# Mutations in an antibody Fv against a Pantoea XRE-family protein

The target was a putative plasmid maintenance system antidote protein of the XRE family, from Pantoea.

Target sequence: MLSVTIMKNSGVFMDGRTSPGQFLAYLMAEQDISVELFCRLAGLDNAAVWSLLSDQLPVTQEVADRLGKVFHSPGFWLIRQAMWELKQPAADDLRD

Starting Fv, numbered sequentially along each chain: VH: EVTLKESGPALVKPTQTLTLTCTFSGFPISPDNLDVGWIRQPPGKALEWLANIYPFDLKSYNPSLKNRLTISKDTSKNQVVLTMTNMDPVDTATYYCARLWRGTMVVWGQGTMVTVSS VL: DIQMTQSPSSLSASVGDRVTITCLASEDISNLLAWYQQKPGKAPKLLIYAADKLLSGVPSRFSGSGSGTDYTLTISSLQPEDFATYYCQQYYGESLTFGGGTKVEIK

Predicted structure:
Amino acid sequence: MLSVTIMKNSGVFMDGRTSPGQFLAYLMAEQDISVELFCRLAGLDNAAVWSLLSDQLPVTQEVADRLGKVFHSPGFWLIRQAMWELKQPAADDLRD
Amino acid sequence: EVTLKESGPALVKPTQTLTLTCTFSGFPISPDNLDVGWIRQPPGKALEWLANIYPFDLKSYNPSLKNRLTISKDTSKNQVVLTMTNMDPVDTATYYCARLWRGTMVVWGQGTMVTVSS
Amino acid sequence: DIQMTQSPSSLSASVGDRVTITCLASEDISNLLAWYQQKPGKAPKLLIYAADKLLSGVPSRFSGSGSGTDYTLTISSLQPEDFATYYCQQYYGESLTFGGGTKVEIK
């Protein structure tokens, strides 16, 4: 069972900083969908869902298709990924 | 630019609890965007991942050690804290903290050597 | 938990040699694999993420390839500064796992 702390308070959303994974966690909490149920609905294993929630796995076309089966559409998730990437620092910006 | 520095005791007796801190230096840092991992390396041996902490208090632990590990943020001090209980001589290692970027350790601290012996 | 089997554990090579290091994952890790370089007495340094993406400033003689469970680090023409220990690391799912390391030594 995934051990995830989900923030439901809208005051903790950071403008332009919410990743696709963080938004997925919000939607799952809002709809009262467990990780186990989400895995079945989207056709994703637990490791993939964890990787999405922790921003390790990017939303690609295949991932977007599976997320879009449950929430919104594949296009919605692809756009969210692209917008988040535009605001994220590159790896080089984090190095000395 | 962001730098990390580990601090804690150089020597710990068996059965004691180890507490390590990772202090971030640099302006500006937001605790909400700070993804941190802890890794150790026994002398002459491979790297071993210990724990990660992500925004919104999402945490993960090495499953072989998770009953001994606790990771937390202290946002008031700009620190991440790792606690490891019931230390044993086999836990002798250099301990690193690292800034995570999309699951990878993109910036490492210099490491701190912890020796566990009587 | 995903095991990473890294081979060889050590190798000897000369400057100019092509060096290949492999990592096998116990299950599909969806290209979520990183490569690190570590020199004695120093912290590791990230070279490659997502199996094949070089960080800026990493020499182009380094490359990563692979998919699924099989991944490779290649150094096309070994330089004196490349003698080090190399680690792969998977980051698919909750647990992170390093390979056992490959020590690249002067022949």

All structures and changes in binding were predicted by computer, and none was measured at the bench.

## CDR-H2 and CDR-L3

The first mutant, VH Y54W with VH F56S, was predicted to leave the Fv far less able to bind. In the parent, VH Tyr54 lay against target Ser54 and hydrogen-bonded to target Gln56, while VH Phe56 met target Met7 and Gln22. The mutant could not be placed reliably on the target. Enlarging one ring or removing the other may have spoiled the fit of CDR-H2.

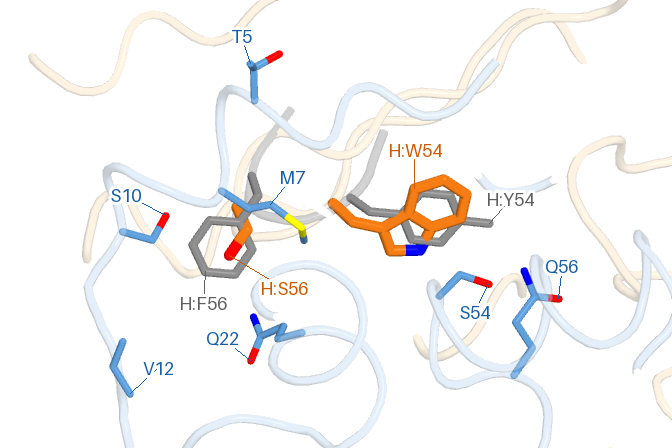
VH Y54W and F56S, with old side chains in gray, new ones in orange, and target residues including Met7, Gln22, Ser54 and Gln56 in blue. These views use one predicted model apiece and draw its polar contacts as dashes; the text counts only contacts that most of the models share.

With VL Y92H and L96F, predicted affinity rose. VL Tyr92 had hydrogen-bonded to target Asp45 and covered Ala47 and Ala48, whereas the smaller histidine only grazed Ala47. VL Phe96 made no lasting contact. Elsewhere, VH Tyr54 lost its hydrogen bond but reached target Trp50, VH Phe56 gained target Ala25 and Tyr26, and VH Arg102 lost a salt bridge to target Glu85. The new aromatic packing may have outweighed the polar losses. This mutant became the parent.

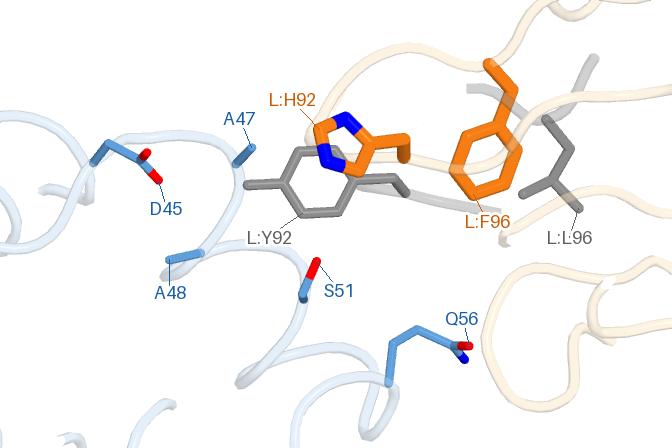
VL Y92H and L96F with target Asp45, Ala47, Ala48, Ser51 and Gln56.

The modelled interaction of the VH F56M, VL G93E mutant was far weaker than the parent's, and no dependable complex emerged. Methionine removed the ring that had rested on target Ala25 and Tyr26. Glutamate added bulk and charge where VL Gly93 had skimmed target Ala47, Trp50 and Ser51. Either change could have been responsible.

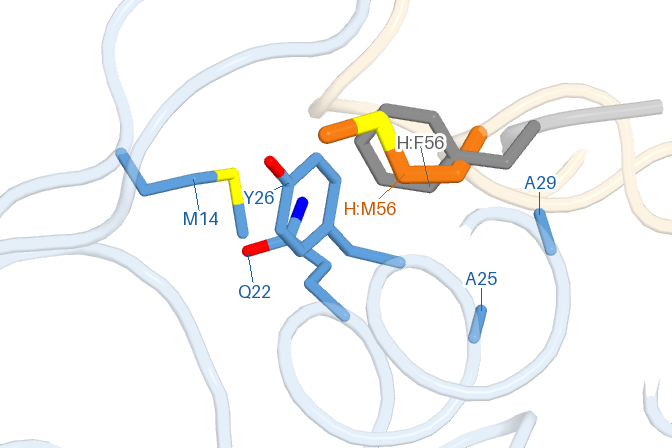
VH F56M with target Met14, Gln22, Ala25, Tyr26 and Ala29.

## Around target Gln56 and Trp50

Applied to the parent, VL Y91N and F96L were predicted to favor binding. VL Tyr91 had simply leaned on target Gln56, but asparagine formed both a backbone and a side-chain hydrogen bond with it. A glutamine amide can donate and accept hydrogen bonds, so a compact polar partner plausibly suited it. The restored VL Leu96, like the phenylalanine, had no stable contact with the target. Both mutations were carried forward.

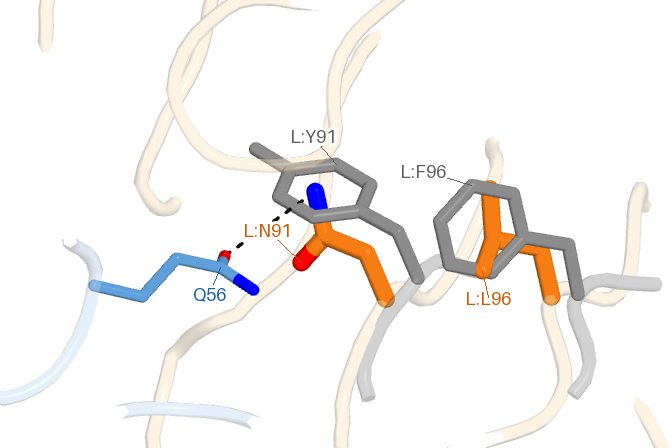
VL Y91N and F96L with target Gln56.

For the VL L32K, N91E mutant, the modelled interface bound far worse. VL Lys32 kept the leucine's contact with target Gln56 and added a hydrogen bond to target Ser51, but VL Glu91 retained only the backbone bond to Gln56. Distant contacts also shifted, with VH Val106 leaving target Arg95. Trading a hydrogen-bonded amide for a poorly satisfied charge may have been costly, although this pair alone could not separate the two mutations.

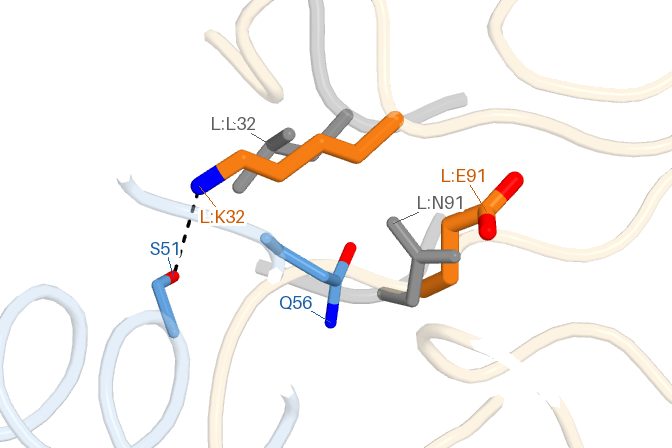
VL L32K and N91E with target Ser51 and Gln56.

VH L58Y with VH G103D was expected to leave the Fv much less able to bind. VH Leu58 had nestled against target Trp50 and Leu53, and VH Gly103 had brushed target Ser54 and Gln56. Both replacements were larger and more polar, so crowding or the burial of a polar group was possible, but there was no trustworthy structure in which to check.

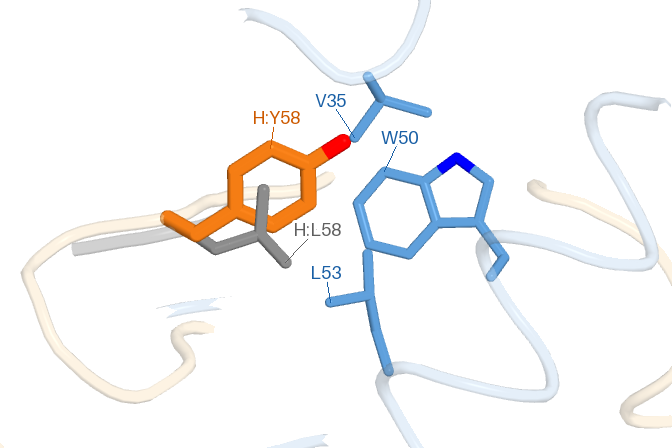
VH L58Y, laid onto the parent's pose, with target Val35, Trp50 and Leu53.

When the Fv carried VH Y54F and VL L32K, its predicted affinity held about steady, and the parent was retained. VH Phe54 lay on target Trp50 as the tyrosine had, suggesting that the hydroxyl was dispensable. VL Lys32 again bonded to target Ser51 and touched Gln56. Its tolerance here pointed to VL N91E as the likelier cause of the earlier loss.

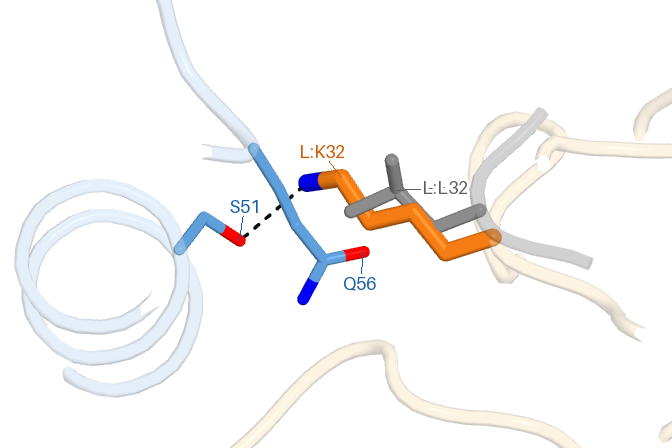
VL L32K with target Ser51 and Gln56.

## The target's C-terminal end and the CDR3 loops

The computed interaction of the VL L55V, E94M mutant lost much of the parent's strength. VL Leu55 had reached target Ala91 and Arg95, whereas the shorter valine held neither, and VH Val106 also lost Arg95. VL Met94 lay against target Trp50 much as the glutamate had. Looser packing at the target's C-terminal end or removal of the glutamate's charge might have contributed.

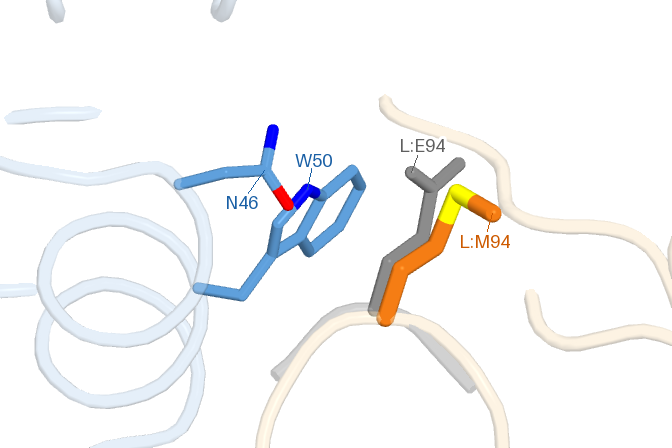
VL E94M with target Asn46 and Trp50.

For VH L34G with VL N91H, the predicted interface bound about as well as before, and neither mutation was kept. VL His91 preserved both hydrogen bonds to target Gln56 and also packed against it, consistent with this site accepting more than one polar side chain. VH position 34 had no lasting target contact as either leucine or glycine, although nearby VH Asp32 gained a backbone hydrogen bond to target Gln22.

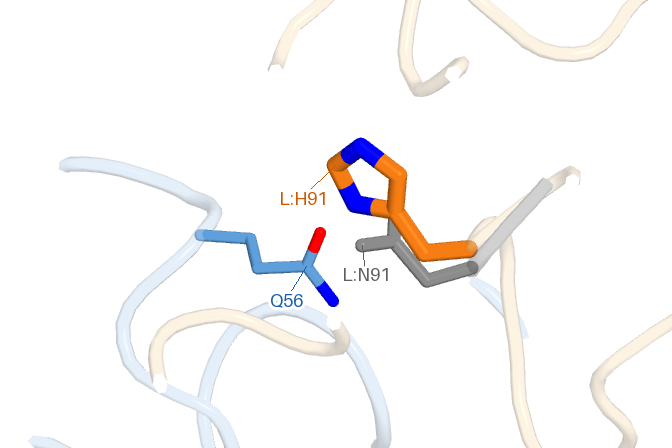
VL N91H with target Gln56.

Introduced into the parent, VH G103Y and VL S56T were predicted to disfavor binding. VH Tyr103 packed against target Trp50 and Ser54, where glycine had made only glancing contacts in the area. VL Thr56 kept the serine's hydrogen bonds to target Asp92 and Arg95 and added a backbone bond to Asp92. These added contacts did not explain the loss, a reminder that a busier interface need not be a better one.

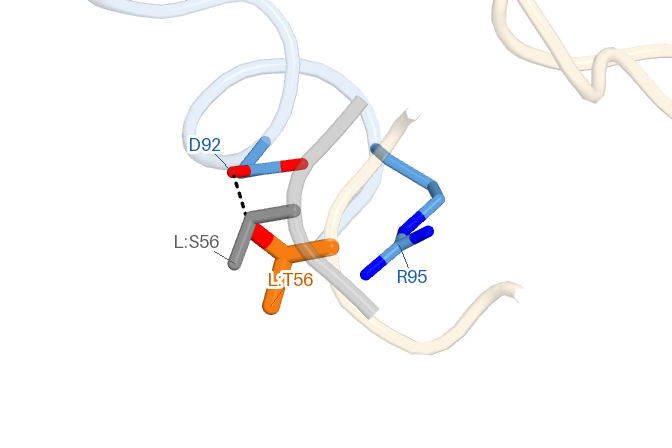
VL S56T with target Asp92 and Arg95.

The VL H92L, G93T mutant was predicted to be far less able to bind, and its position on the target was uncertain. VL His92 had rested on target Ala47, with VL Gly93 close to the same helix. Threonine branches next to the backbone and allows fewer conformations than glycine, so it may have distorted the loop, though the leucine could also have contributed.

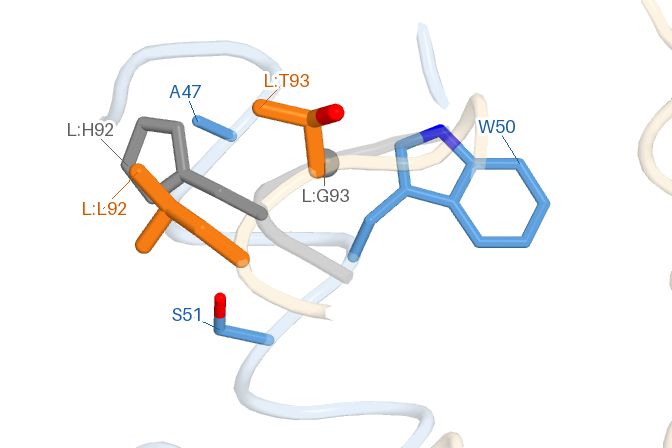
VL H92L and G93T with target Ala47, Trp50 and Ser51.

With VH R99L and VL G93N, expected affinity fell steeply, again without a reliable complex. The first mutation replaced an arginine that had lain against target Leu94. The second put yet another side chain in place of VL Gly93. Glutamate, threonine and asparagine there had now all accompanied large losses, which suggested a need for glycine's size or flexibility, although none was tested alone.

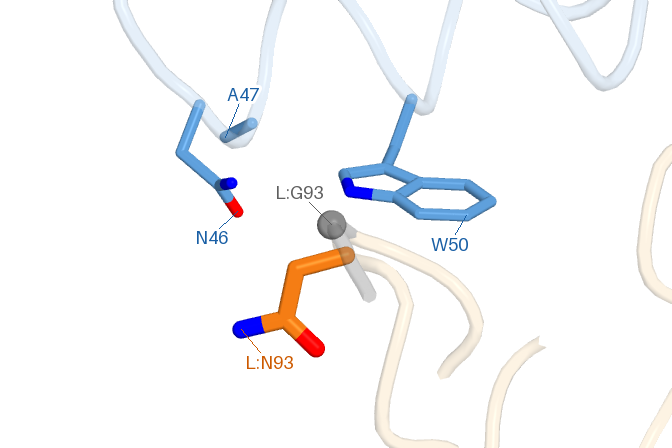
VL G93N with target Asn46, Ala47 and Trp50.

## CDR-L1 and the surrounding loops

The modelled interaction of the VL L32H, N91S mutant gained strength over the parent. VL His32 packed against target Gln56 as leucine had, and added a hydrogen bond to its backbone. VL Ser91 kept both of the asparagine's bonds with a smaller side chain. Engaging Gln56 through polar groups on two loops may have produced the gain, and the pair was carried forward.

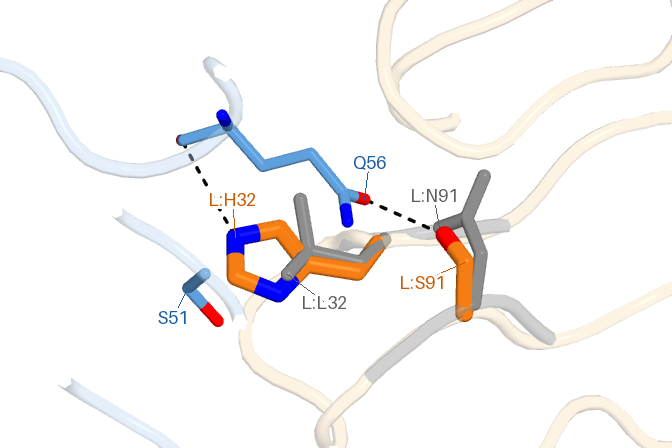
VL L32H and N91S with target Ser51 and Gln56.

Applied to this new parent, VH K59V and V106Y were computed to be roughly neutral for binding and were not kept. VH position 59 only grazed target Trp50 with either residue. VH Tyr106 held target Leu94 but lost the valine's contact with Arg95, as did VL Leu55. Lost packing on target Arg95 therefore seemed insufficient to explain the earlier drop with VL L55V and E94M.

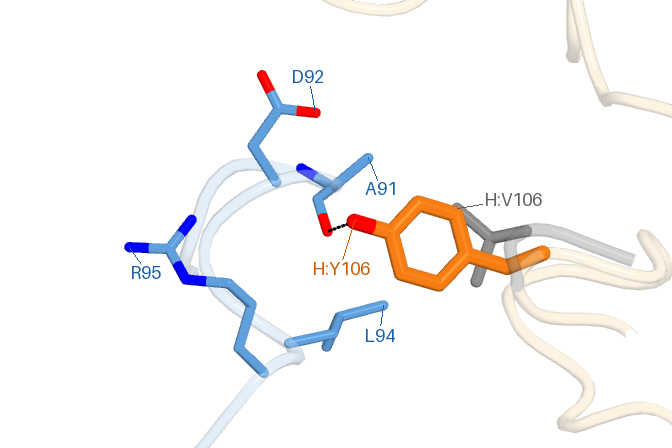
VH V106Y with target Ala91, Asp92, Leu94 and Arg95.

For VH W101F with VL H92Y, the modelled interface bound much as before, so the parent stayed. VH Phe101 kept the tryptophan's contacts with target Ala91 and Leu94 and added Pro89 and Ala90. VL Tyr92 sat on target Ala47 like the histidine, while VL His32 lost its bond to the backbone of target Gln56. Either both sites accepted alternative rings, or gains and losses cancelled.

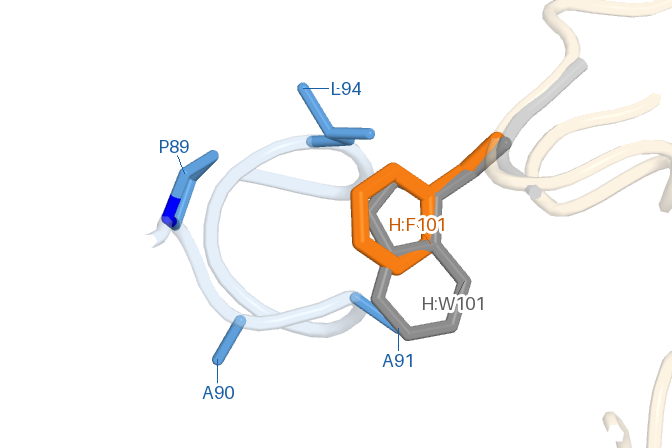
VH W101F with target Pro89, Ala90, Ala91 and Leu94.

VH F56Y with VH R102H was predicted to leave the Fv about as able to bind, and was not adopted. VH Tyr56 stayed on target Ala25 and Tyr26 but no longer reached Ala29. VH His102 exchanged the arginine's hydrogen bond to target Gln88 for packing and a backbone bond at target Asp55. Keeping a ring at one site and a polar contact at the other may have preserved the balance.

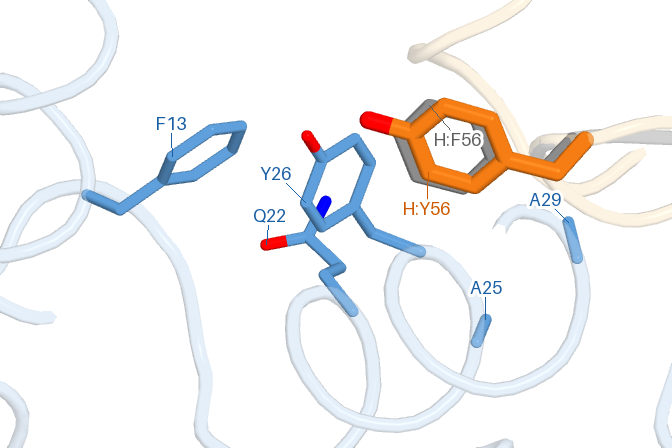
VH F56Y with target Phe13, Gln22, Ala25, Tyr26 and Ala29.

## The interface as a whole

The best design carried VL L32H, Y91S and Y92H relative to the start, with VH unchanged. It was predicted to bind far better than the starting Fv, and its interface was modelled with confidence.

Final design: VH: EVTLKESGPALVKPTQTLTLTCTFSGFPISPDNLDVGWIRQPPGKALEWLANIYPFDLKSYNPSLKNRLTISKDTSKNQVVLTMTNMDPVDTATYYCARLWRGTMVVWGQGTMVTVSS VL: DIQMTQSPSSLSASVGDRVTITCLASEDISNHLAWYQQKPGKAPKLLIYAADKLLSGVPSRFSGSGSGTDYTLTISSLQPEDFATYYCQQSHGESLTFGGGTKVEIK

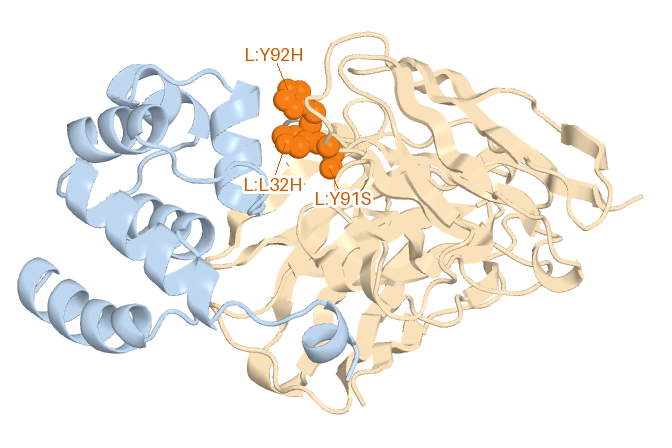
The whole final complex, with the target in pale blue, the Fv in pale orange and side chains that differ from the start as orange spheres.

The predictions favored polar partners around target Gln56: histidine at VL 32 and a compact, uncharged hydrogen-bonding residue such as serine at VL 91. Target Trp50 was surrounded by VH Tyr54, Leu58 and Ser60 and VL Glu94, while a ring at VL 92 rested on target Ala47. Phenylalanine or tyrosine appeared acceptable at VH 54 and at VH 56, which covered target Ala25 and Tyr26.

At the target's C-terminal end, the favored design packed VH Arg99, Trp101, Val106 and Val107 and VL Leu55 against the patch formed by target Ala91, Leu94 and Arg95, with VL Ser56 supplying hydrogen bonds.

Because mutations came in pairs, the cautions remained inferences. The predictions argued most consistently against replacing VL Gly93. They also disfavored mutants that put a large or charged residue in place of VH Gly103, removed the ring at VH 56, shortened VL Leu55 or placed a negative charge at VL 91.